The target was the bacterial iron-only hydrogenase system regulator.

Target sequence: MDLRIAIVGIIVEDIKVSDKVNEVLHEYSQYIEGRMGLPKVDENVNVISIVMKAPQDEISAMTGKIGMIENVNCKAVYSRA

Starting antibody Fv, with heavy (HC) and light (LC) chains each numbered sequentially: VH: EVQLQESGPSLVKPSQTLSLTCSVTGDSVTRGLWSWIRKFPGNKLEYMGYISFDGYKYYHPSLKSRISITRDTSKNQYYLQLNSVTTEDTATYYCASLRRGVWGAGTTVTVSS VL: DIVLTQSPATLSVTPGDSVSLSCRASQSVSYLLHWYQQKSHESPRLLIKYASSLMSGIPSRFSGSGSGTDFTLSINSVETEDFGMYFCQQDVEKPWTFGGGTKLEIK

In silico complex, binder last:
């Protein structure tokens, strides 16, 4: 029930999975307060940074779904509540 | 309190289009994900698709060629359209807000000559 | 598609018994597994989301556990109002799928 604030870092190391990552982000976009994307930080590396305000279990669900995608690393840093 | 209620015909002939309406009260269809799910005879549940708060749509691949999910924000309703139905589409159809855990009561649709 | 296999298909118990219902996924769903109850002539009711998070208003005798491929819904001291169908559901990979259900019935 309580809303949490988190920064979610996403590193995509295979451009072929970018559509899968974006589809998951779309499922949760109502919770996304801000998004920054940096394509080609390295040859095959894209970086996405997300600021979320959402119930804890929704943030955990989104990060979990993204982290299950092959060649994608996803971690959240939470505000202290 | 969010409530959902399905409406539409209970009998549809084969090859026709099944059209259902979900009326939403207690929240706006512009908030969250709005789903259609059906339960076949024998208690098998199938997730058919959704329309998201911003109008993005997802459809089950097996239905993609004949399904359409739309909404009317001024009426606070969203809709299911399933073309070219067969007797295998006979089911109880539910609208639902899965993230809220709220489902409509369901409407049974029989596809028969 | 991710197949969710529920067992047993039917579980006959006496009120007061404690029971466990199984849901097994054909591939990992992490903790993104949800449990629904459906009583006769009613719509499904979400009991537990994300494997173990009890929904508001659901009695504490319900609990969920598991991750990956093996999940359990437990009911401690079944009450007469608990009889009905129980479904698991995953939303990690589309198409999102449901299990075939377990019927909890009075012995």
């Amino acid at each position: 029930m309580d809303l949490r604030i988190a920064i979610v870092g996403i590193i995509v190391e295979d451009i072929k999975v970018s559509d899968k990552v974006n589809e998951v982000l779309h499922e949760y976009s109502q919770y996304i307060e801000g998004r920054m994307g940096l394509p080609k930080v390295d040859e095959n590396v894209n970086v996405i940074s997300i600021v979320m305000k959402a119930p804890q279990d929704e943030i955990s669900a989104m990060t979990g779904k993204i982290g299950m995608i092959e060649n994608v690393n996803c971690k959240a840093v939470y505000s202290r509540a | 309190e969010v409530q959902l209620q399905e409406s539409g015909p209970s009998l549809v002939k084969p090859s026709q289009t099944l059209s259902l309406t979900c009326s939403v009260t207690g929240d706006s269809v512009t908030r969250g994900l709005w789903s259609w799910i059906r339960k076949f005879p024998g208690n098998k549940l199938e997730y058919m698709g959704y329309i998201s708060f911003d109008g993005y749509k997802y459809y089950h691949p097996s239905l993609k060629s004949r399904i359409s999910i739309t909404r009317d924000t001024s009426k606070n309703q969203y809709y299911l359209q399933l073309n070219s139905v067969t007797t295998e589409d006979t089911a109880t159809y539910y609208c639902a807000s899965l993230r809220r855990g709220v489902w409509g009561a369901g409407t049974t649709v029989t596809v028969s000559s | 598609d991710i197949v969710l296999t529920q067992s047993p298909a039917t579980l006959s118990v006496t009120p007061g018994d404690s029971v466990s219902l199984s849901c097994r996924a054909s591939q990992s769903v992490s903790y993104l597994l949800h449990w629904y109850q459906q009583k006769s002539h009613e719509s499904p009711r979400l009991l537990i989301k994300y494997a173990s998070s009890l929904m508001s208003g659901i009695p504490s005798r319900f609990s969920g556990s598991g991750s990956g491929t093996d999940f359990t819904l437990s009911i401690n001291s079944v009450e007469t109002e608990d009889f009905g169908m129980y479904f698991c559901q995953q939303d990690v990979e589309k198409p999102w799928t449901f299990g075939g259900g377990t019927k909890l019935e009075i012995k």

All structures and binding effects described here were computed, and experiments might show something different.

## Variant 1: HC Ser52

HC serine 52, which grazed target His26 from CDR-H2, was mutated to alanine. Predicted affinity stayed near that of the starting design, which remained the current lead. Alanine made no stable contact, suggesting that the hydroxyl had contributed little. Salt bridges from HC Arg99 to target Glu58 and from LC Asp91 to target Lys65 disappeared without evident cost.

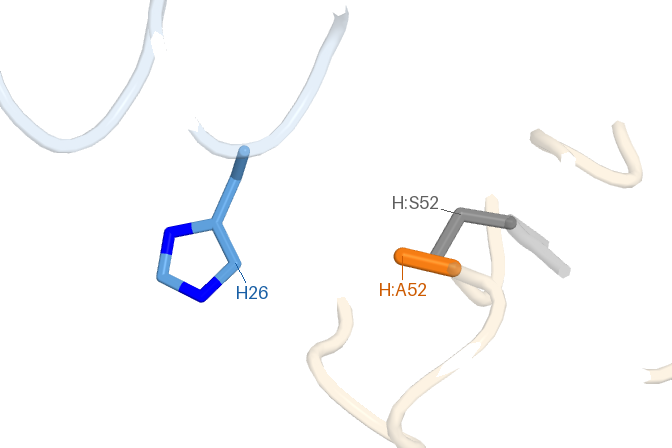
HC serine 52 to alanine beside target His26, with the old side chain gray, the new one orange and the target blue. In every panel, a dashed line is a polar contact in that particular model; some don't hold up in repeat predictions, and the text doesn't count them.

## Variant 2: LC Ser28

The mutation of LC serine 28 to asparagine altered a CDR-L1 residue that only brushed target Met68. It made predicted binding no different and was not kept. Asparagine found no lasting partner, probably because the position was too peripheral.

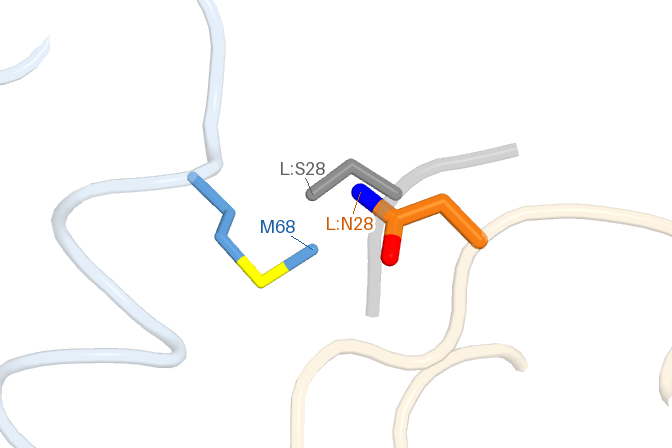
LC serine 28 to asparagine, with target Met68.

## Variant 3: HC Tyr56

In CDR-H2, HC tyrosine 56 rested against target His26 and was changed to glutamine. On this prediction, the mutation weakened binding, so tyrosine stayed. The variant could not be placed reliably on the target. A flexible amide was plausibly a poor substitute for a flat ring against histidine.

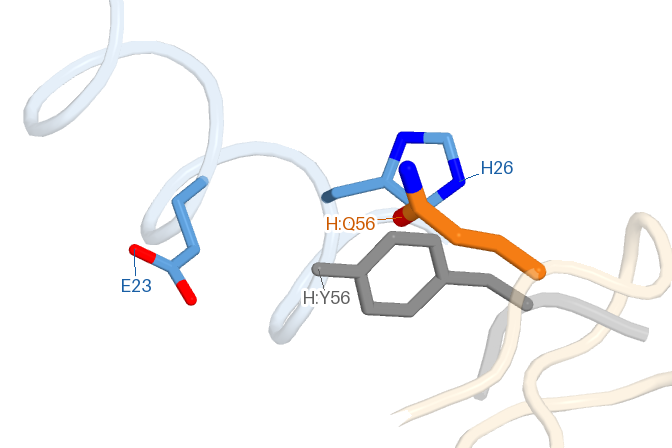
HC tyrosine 56 to glutamine, with target Glu23 and His26.

## Variant 4: LC Tyr50

LC tyrosine 50 of CDR-L2, which lay against target Asp57 and Ala61 and hydrogen-bonded to Glu58, became phenylalanine. In sum, the change was computed to be neutral, and the current lead stood. The ring kept its packing without the hydrogen bond, which apparently offered little over bonding to water.

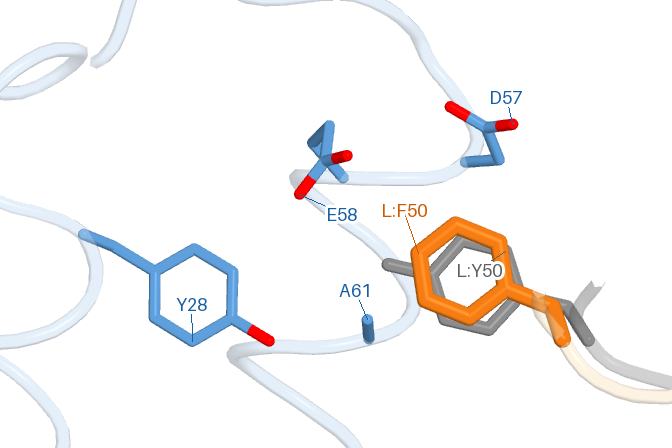
LC tyrosine 50 to phenylalanine, with target Tyr28, Asp57, Glu58 and Ala61.

## Variant 5: HC Tyr56

Mutating HC tyrosine 56 to valine replaced the ring against target His26 with a small, branched hydrocarbon. This read as a loss for predicted binding and was discarded. No dependable bound structure emerged, but the result suggested that hydrophobicity alone could not replace the ring's reach and shape.

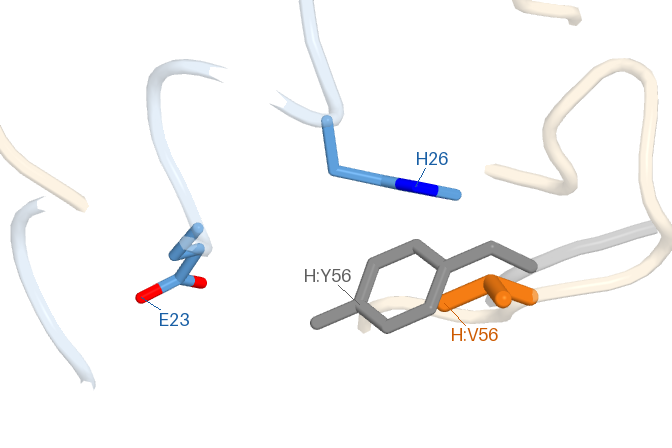
HC tyrosine 56 to valine, overlaid on the earlier design's pose, with target Glu23 and His26.

## Variant 6: HC Arg99

HC arginine 99 in CDR-H3 was mutated to glutamine. It had formed salt bridges with target Glu27 and Glu58 and leaned on Tyr28, close to the like charge of Lys65. Modelled affinity was essentially retained, and the current lead was unchanged. Glutamine instead hydrogen-bonded to target Gln30, while LC Lys49 lost its salt bridge to target Asp57. The new bond and relief from repulsion may have offset the lost ion pairs.

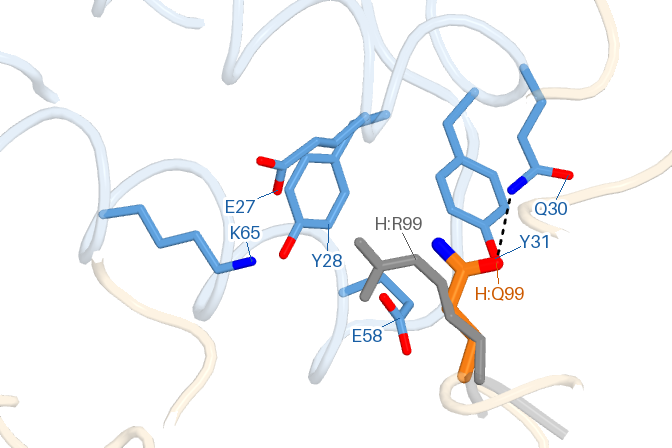
HC arginine 99 to glutamine, with target Glu27, Tyr28, Gln30, Tyr31, Glu58 and Lys65.

## Variant 7: HC Arg100

The neighbouring HC arginine 100, which had no stable contact with the target, was changed to glutamine. The mutation made predicted binding far stronger, and this variant became the current lead. Glutamine was no more engaged, but HC Tyr50 now packed against target Glu27, and HC Asp54 gained packing with target His26 and a backbone hydrogen bond with Ser29. The benefit seemed indirect: removing a charge beside HC Arg99 may have let the loops settle more favourably.

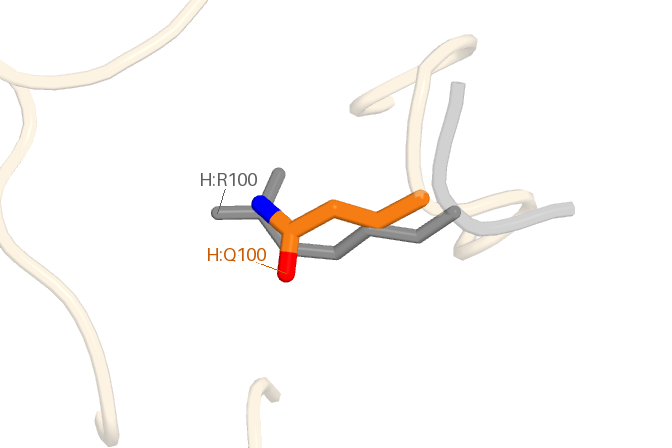
HC arginine 100 to glutamine, with no target residue near enough to be drawn.

## Variant 8: HC Tyr50

HC tyrosine 50, the CDR-H2 residue now lying against target Glu27, was mutated to threonine. By this prediction, binding would be far weaker, and the mutation was dropped. The binding geometry became uncertain. Threonine was probably too short to reach the glutamate or to support the surrounding loops as the ring had.

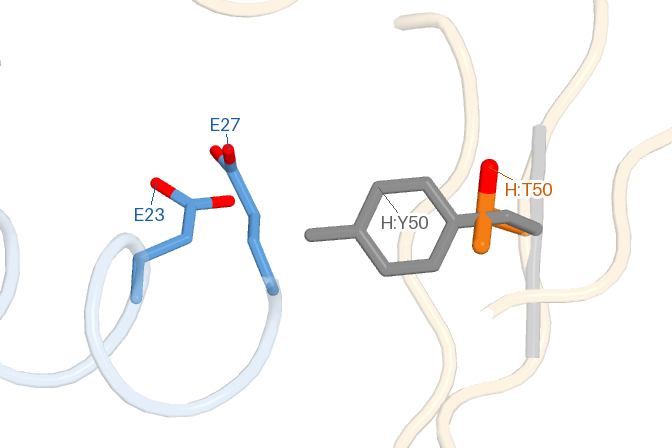
HC tyrosine 50 to threonine, overlaid on the earlier design's pose, with target Glu23 and Glu27.

## Variant 9: HC Tyr58

HC tyrosine 58, a CDR-H2 residue without a persistent target partner, was changed to valine. The result was a predicted setback, and tyrosine was retained. Valine likewise made no steady contact, and the interactions recently gained by HC Tyr50 and Asp54 vanished. The ring may therefore have braced the residues that did meet the target.

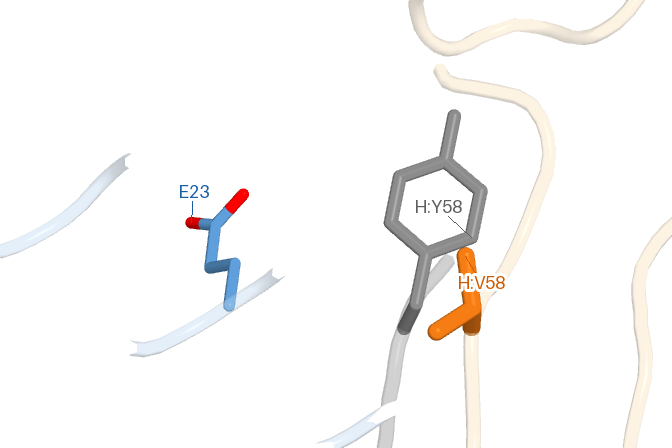
HC tyrosine 58 to valine, with target Glu23.

## Variant 10: HC Tyr56

HC tyrosine 56, which touched both target Glu23 and His26 in the current lead, became isoleucine. This amounted to a large loss in computed binding and was rejected. Isoleucine reached only His26. HC Leu33 and Tyr50 lost their packing with target Glu27, as did HC Asp54 with His26, although LC Tyr31 gained packing with target Ser60. Together with glutamine and valine, this pointed to a need for tyrosine's broad aromatic side chain.

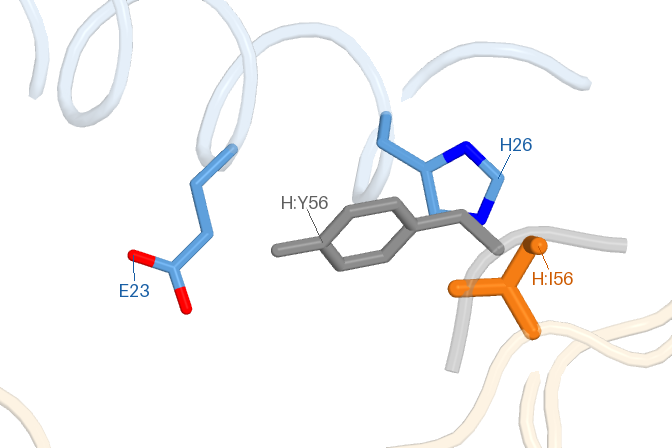
HC tyrosine 56 to isoleucine, with target Glu23 and His26.

## Variant 11: LC Asp91

In CDR-L3, LC aspartate 91 held target Lys65 through a salt bridge and a backbone hydrogen bond, and was mutated to tryptophan. Predicted affinity fell sharply against the current lead, which was kept. The antibody bound in a different pose, with tryptophan against target Gln30 and a backbone hydrogen bond between them. Lost charge pairing, added bulk or both probably disfavoured the original arrangement.

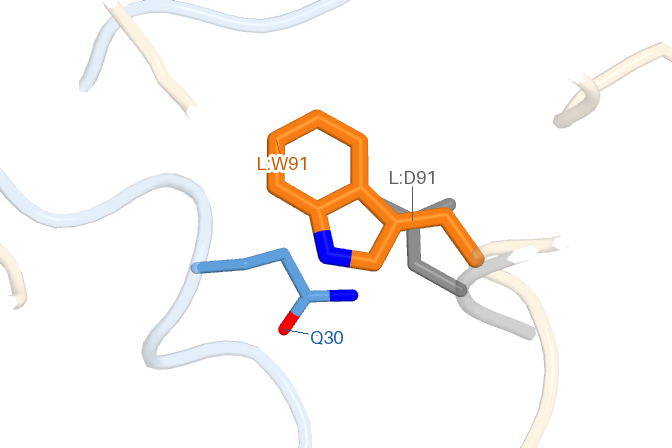
LC aspartate 91 to tryptophan, with the old binder overlaid on the new pose beside target Gln30.

## Variant 12: HC Phe53

HC phenylalanine 53, which lay across target Ser29 and Gln30 from CDR-H2, was changed to lysine. The mutation made modelled binding stronger and was carried forward. Lysine preserved that packing and added a backbone hydrogen bond with Ser29. HC Ser52 gained a hydrogen bond to the target His26 backbone, and HC Arg99 packed against target Glu27.

Against this, HC Gly32 lost its backbone hydrogen bond with target Gln30, and target Glu27 lost its salt bridge to LC Lys94 and came near the like-charged LC Asp91. On balance, a flexible chain with a water-compatible tip may have suited this polar patch better than a phenyl ring.

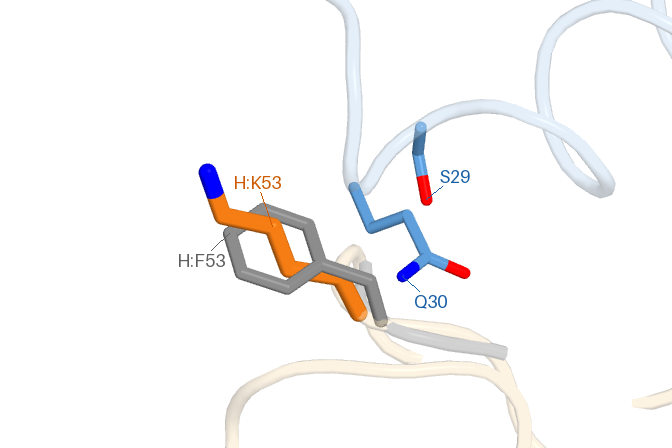
HC phenylalanine 53 to lysine, with target Ser29 and Gln30.

## Variant 13: HC Thr30 and Ser52

This variant combined HC threonine 30 to serine with HC serine 52 to alanine. The threonine, in CDR-H1, had no stable target contact, whereas Ser52 hydrogen-bonded to the target His26 backbone. On this prediction, the pair strengthened binding, and both entered the current lead. HC Ser30 remained unengaged and Ala52 only skimmed target His26 and Ser29, so the contacts did not explain the gain. Alanine alone had been neutral, but in a different background, and neither mutation could be credited separately.

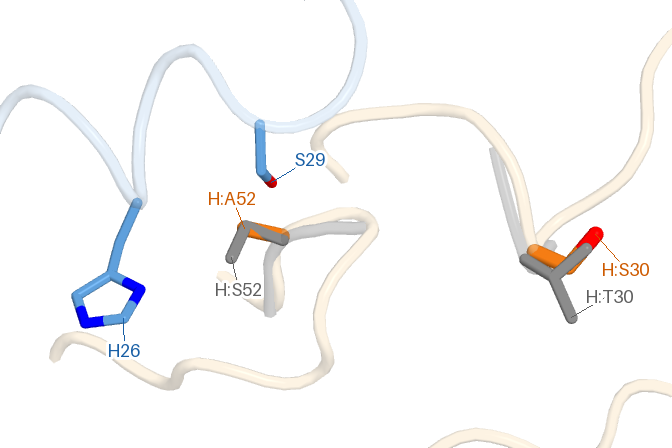
HC threonine 30 to serine and serine 52 to alanine, with target His26 and Ser29.

## Variant 14: LC Ser30

LC serine 30, which sat against target Met68 from CDR-L1, was mutated to phenylalanine. Overall, the change was predicted to be neutral and was not adopted. The ring covered target Gly64 as well as Met68, and HC Tyr56 gained a hydrogen bond to target Glu23. The extra packing was perhaps too exposed to contribute much.

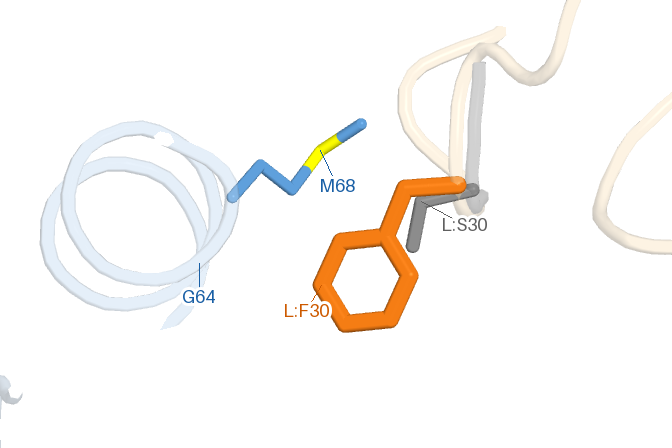
LC serine 30 to phenylalanine, with target Gly64 and Met68.

## Variant 15: LC Tyr31

The adjacent LC tyrosine 31, hydrogen-bonded to the backbone of target Ser60, became phenylalanine. This appeared inconsequential for predicted binding, and tyrosine stayed. Phenylalanine rested on target Ser60 and Ala61, which may have compensated for the missing bond.

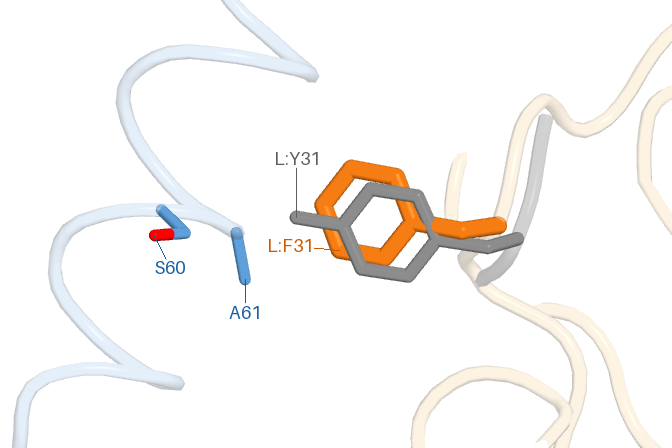
LC tyrosine 31 to phenylalanine, with target Ser60 and Ala61.

## Variant 16: LC Tyr50

LC tyrosine 50, which contacted target Asp57, Glu58 and Ala61 and hydrogen-bonded to Glu58, was changed to methionine. Computed affinity remained about level with the current lead, which was not replaced. Methionine touched only Asp57. As phenylalanine had also been tolerated, neither hydroxyl nor ring seemed essential here.

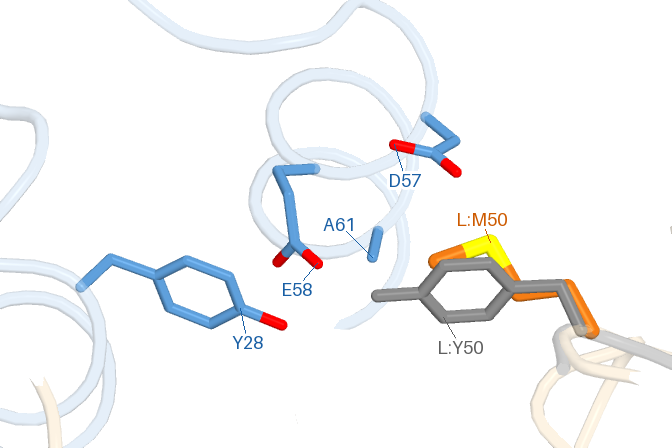
LC tyrosine 50 to methionine, with target Tyr28, Asp57, Glu58 and Ala61.

## The final design and the target's preferences

Variant 13 was the best overall, with a confidently modelled interface and far stronger predicted binding than the starting design. Its mutations all lay in the HC: threonine 30 to serine, serine 52 to alanine, phenylalanine 53 to lysine and arginine 100 to glutamine.

Final sequence: VH: EVQLQESGPSLVKPSQTLSLTCSVTGDSVSRGLWSWIRKFPGNKLEYMGYIAKDGYKYYHPSLKSRISITRDTSKNQYYLQLNSVTTEDTATYYCASLRQGVWGAGTTVTVSS VL: DIVLTQSPATLSVTPGDSVSLSCRASQSVSYLLHWYQQKSHESPRLLIKYASSLMSGIPSRFSGSGSGTDFTLSINSVETEDFGMYFCQQDVEKPWTFGGGTKLEIK

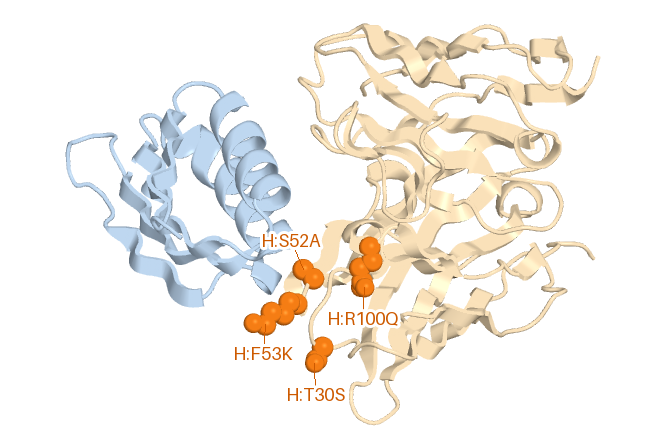
The final complex, with the target pale blue, the binder pale orange and the mutated side chains as orange spheres.

The predictions favoured a binder that seated CDR-H2 against the target's helical stretch from Glu23 to Gln30. This meant tyrosine at HC 50 against target Glu27 and at HC 56 against target Glu23 and His26, with HC Tyr58 as a likely support and HC Asp54 hydrogen-bonding to target His26 and Ser29. Lysine was preferred to phenylalanine at HC 53, and HC Ser30 and Ala52 were favoured as a pair. The largest predicted gain came from neutral glutamine in place of arginine at HC 100, outside the direct contacts.

Along the target stretch from Asp57 to Met68, the predictions favoured the small, acidic LC Asp91 opposite target Lys65. LC 28, 30, 31 and 50 tolerated the substitutions tried without benefit, as did HC 99 despite its salt bridges. The changes to avoid, on these predictions, were bulky tryptophan at LC 91 and smaller, nonaromatic side chains in place of the CDR-H2 tyrosines.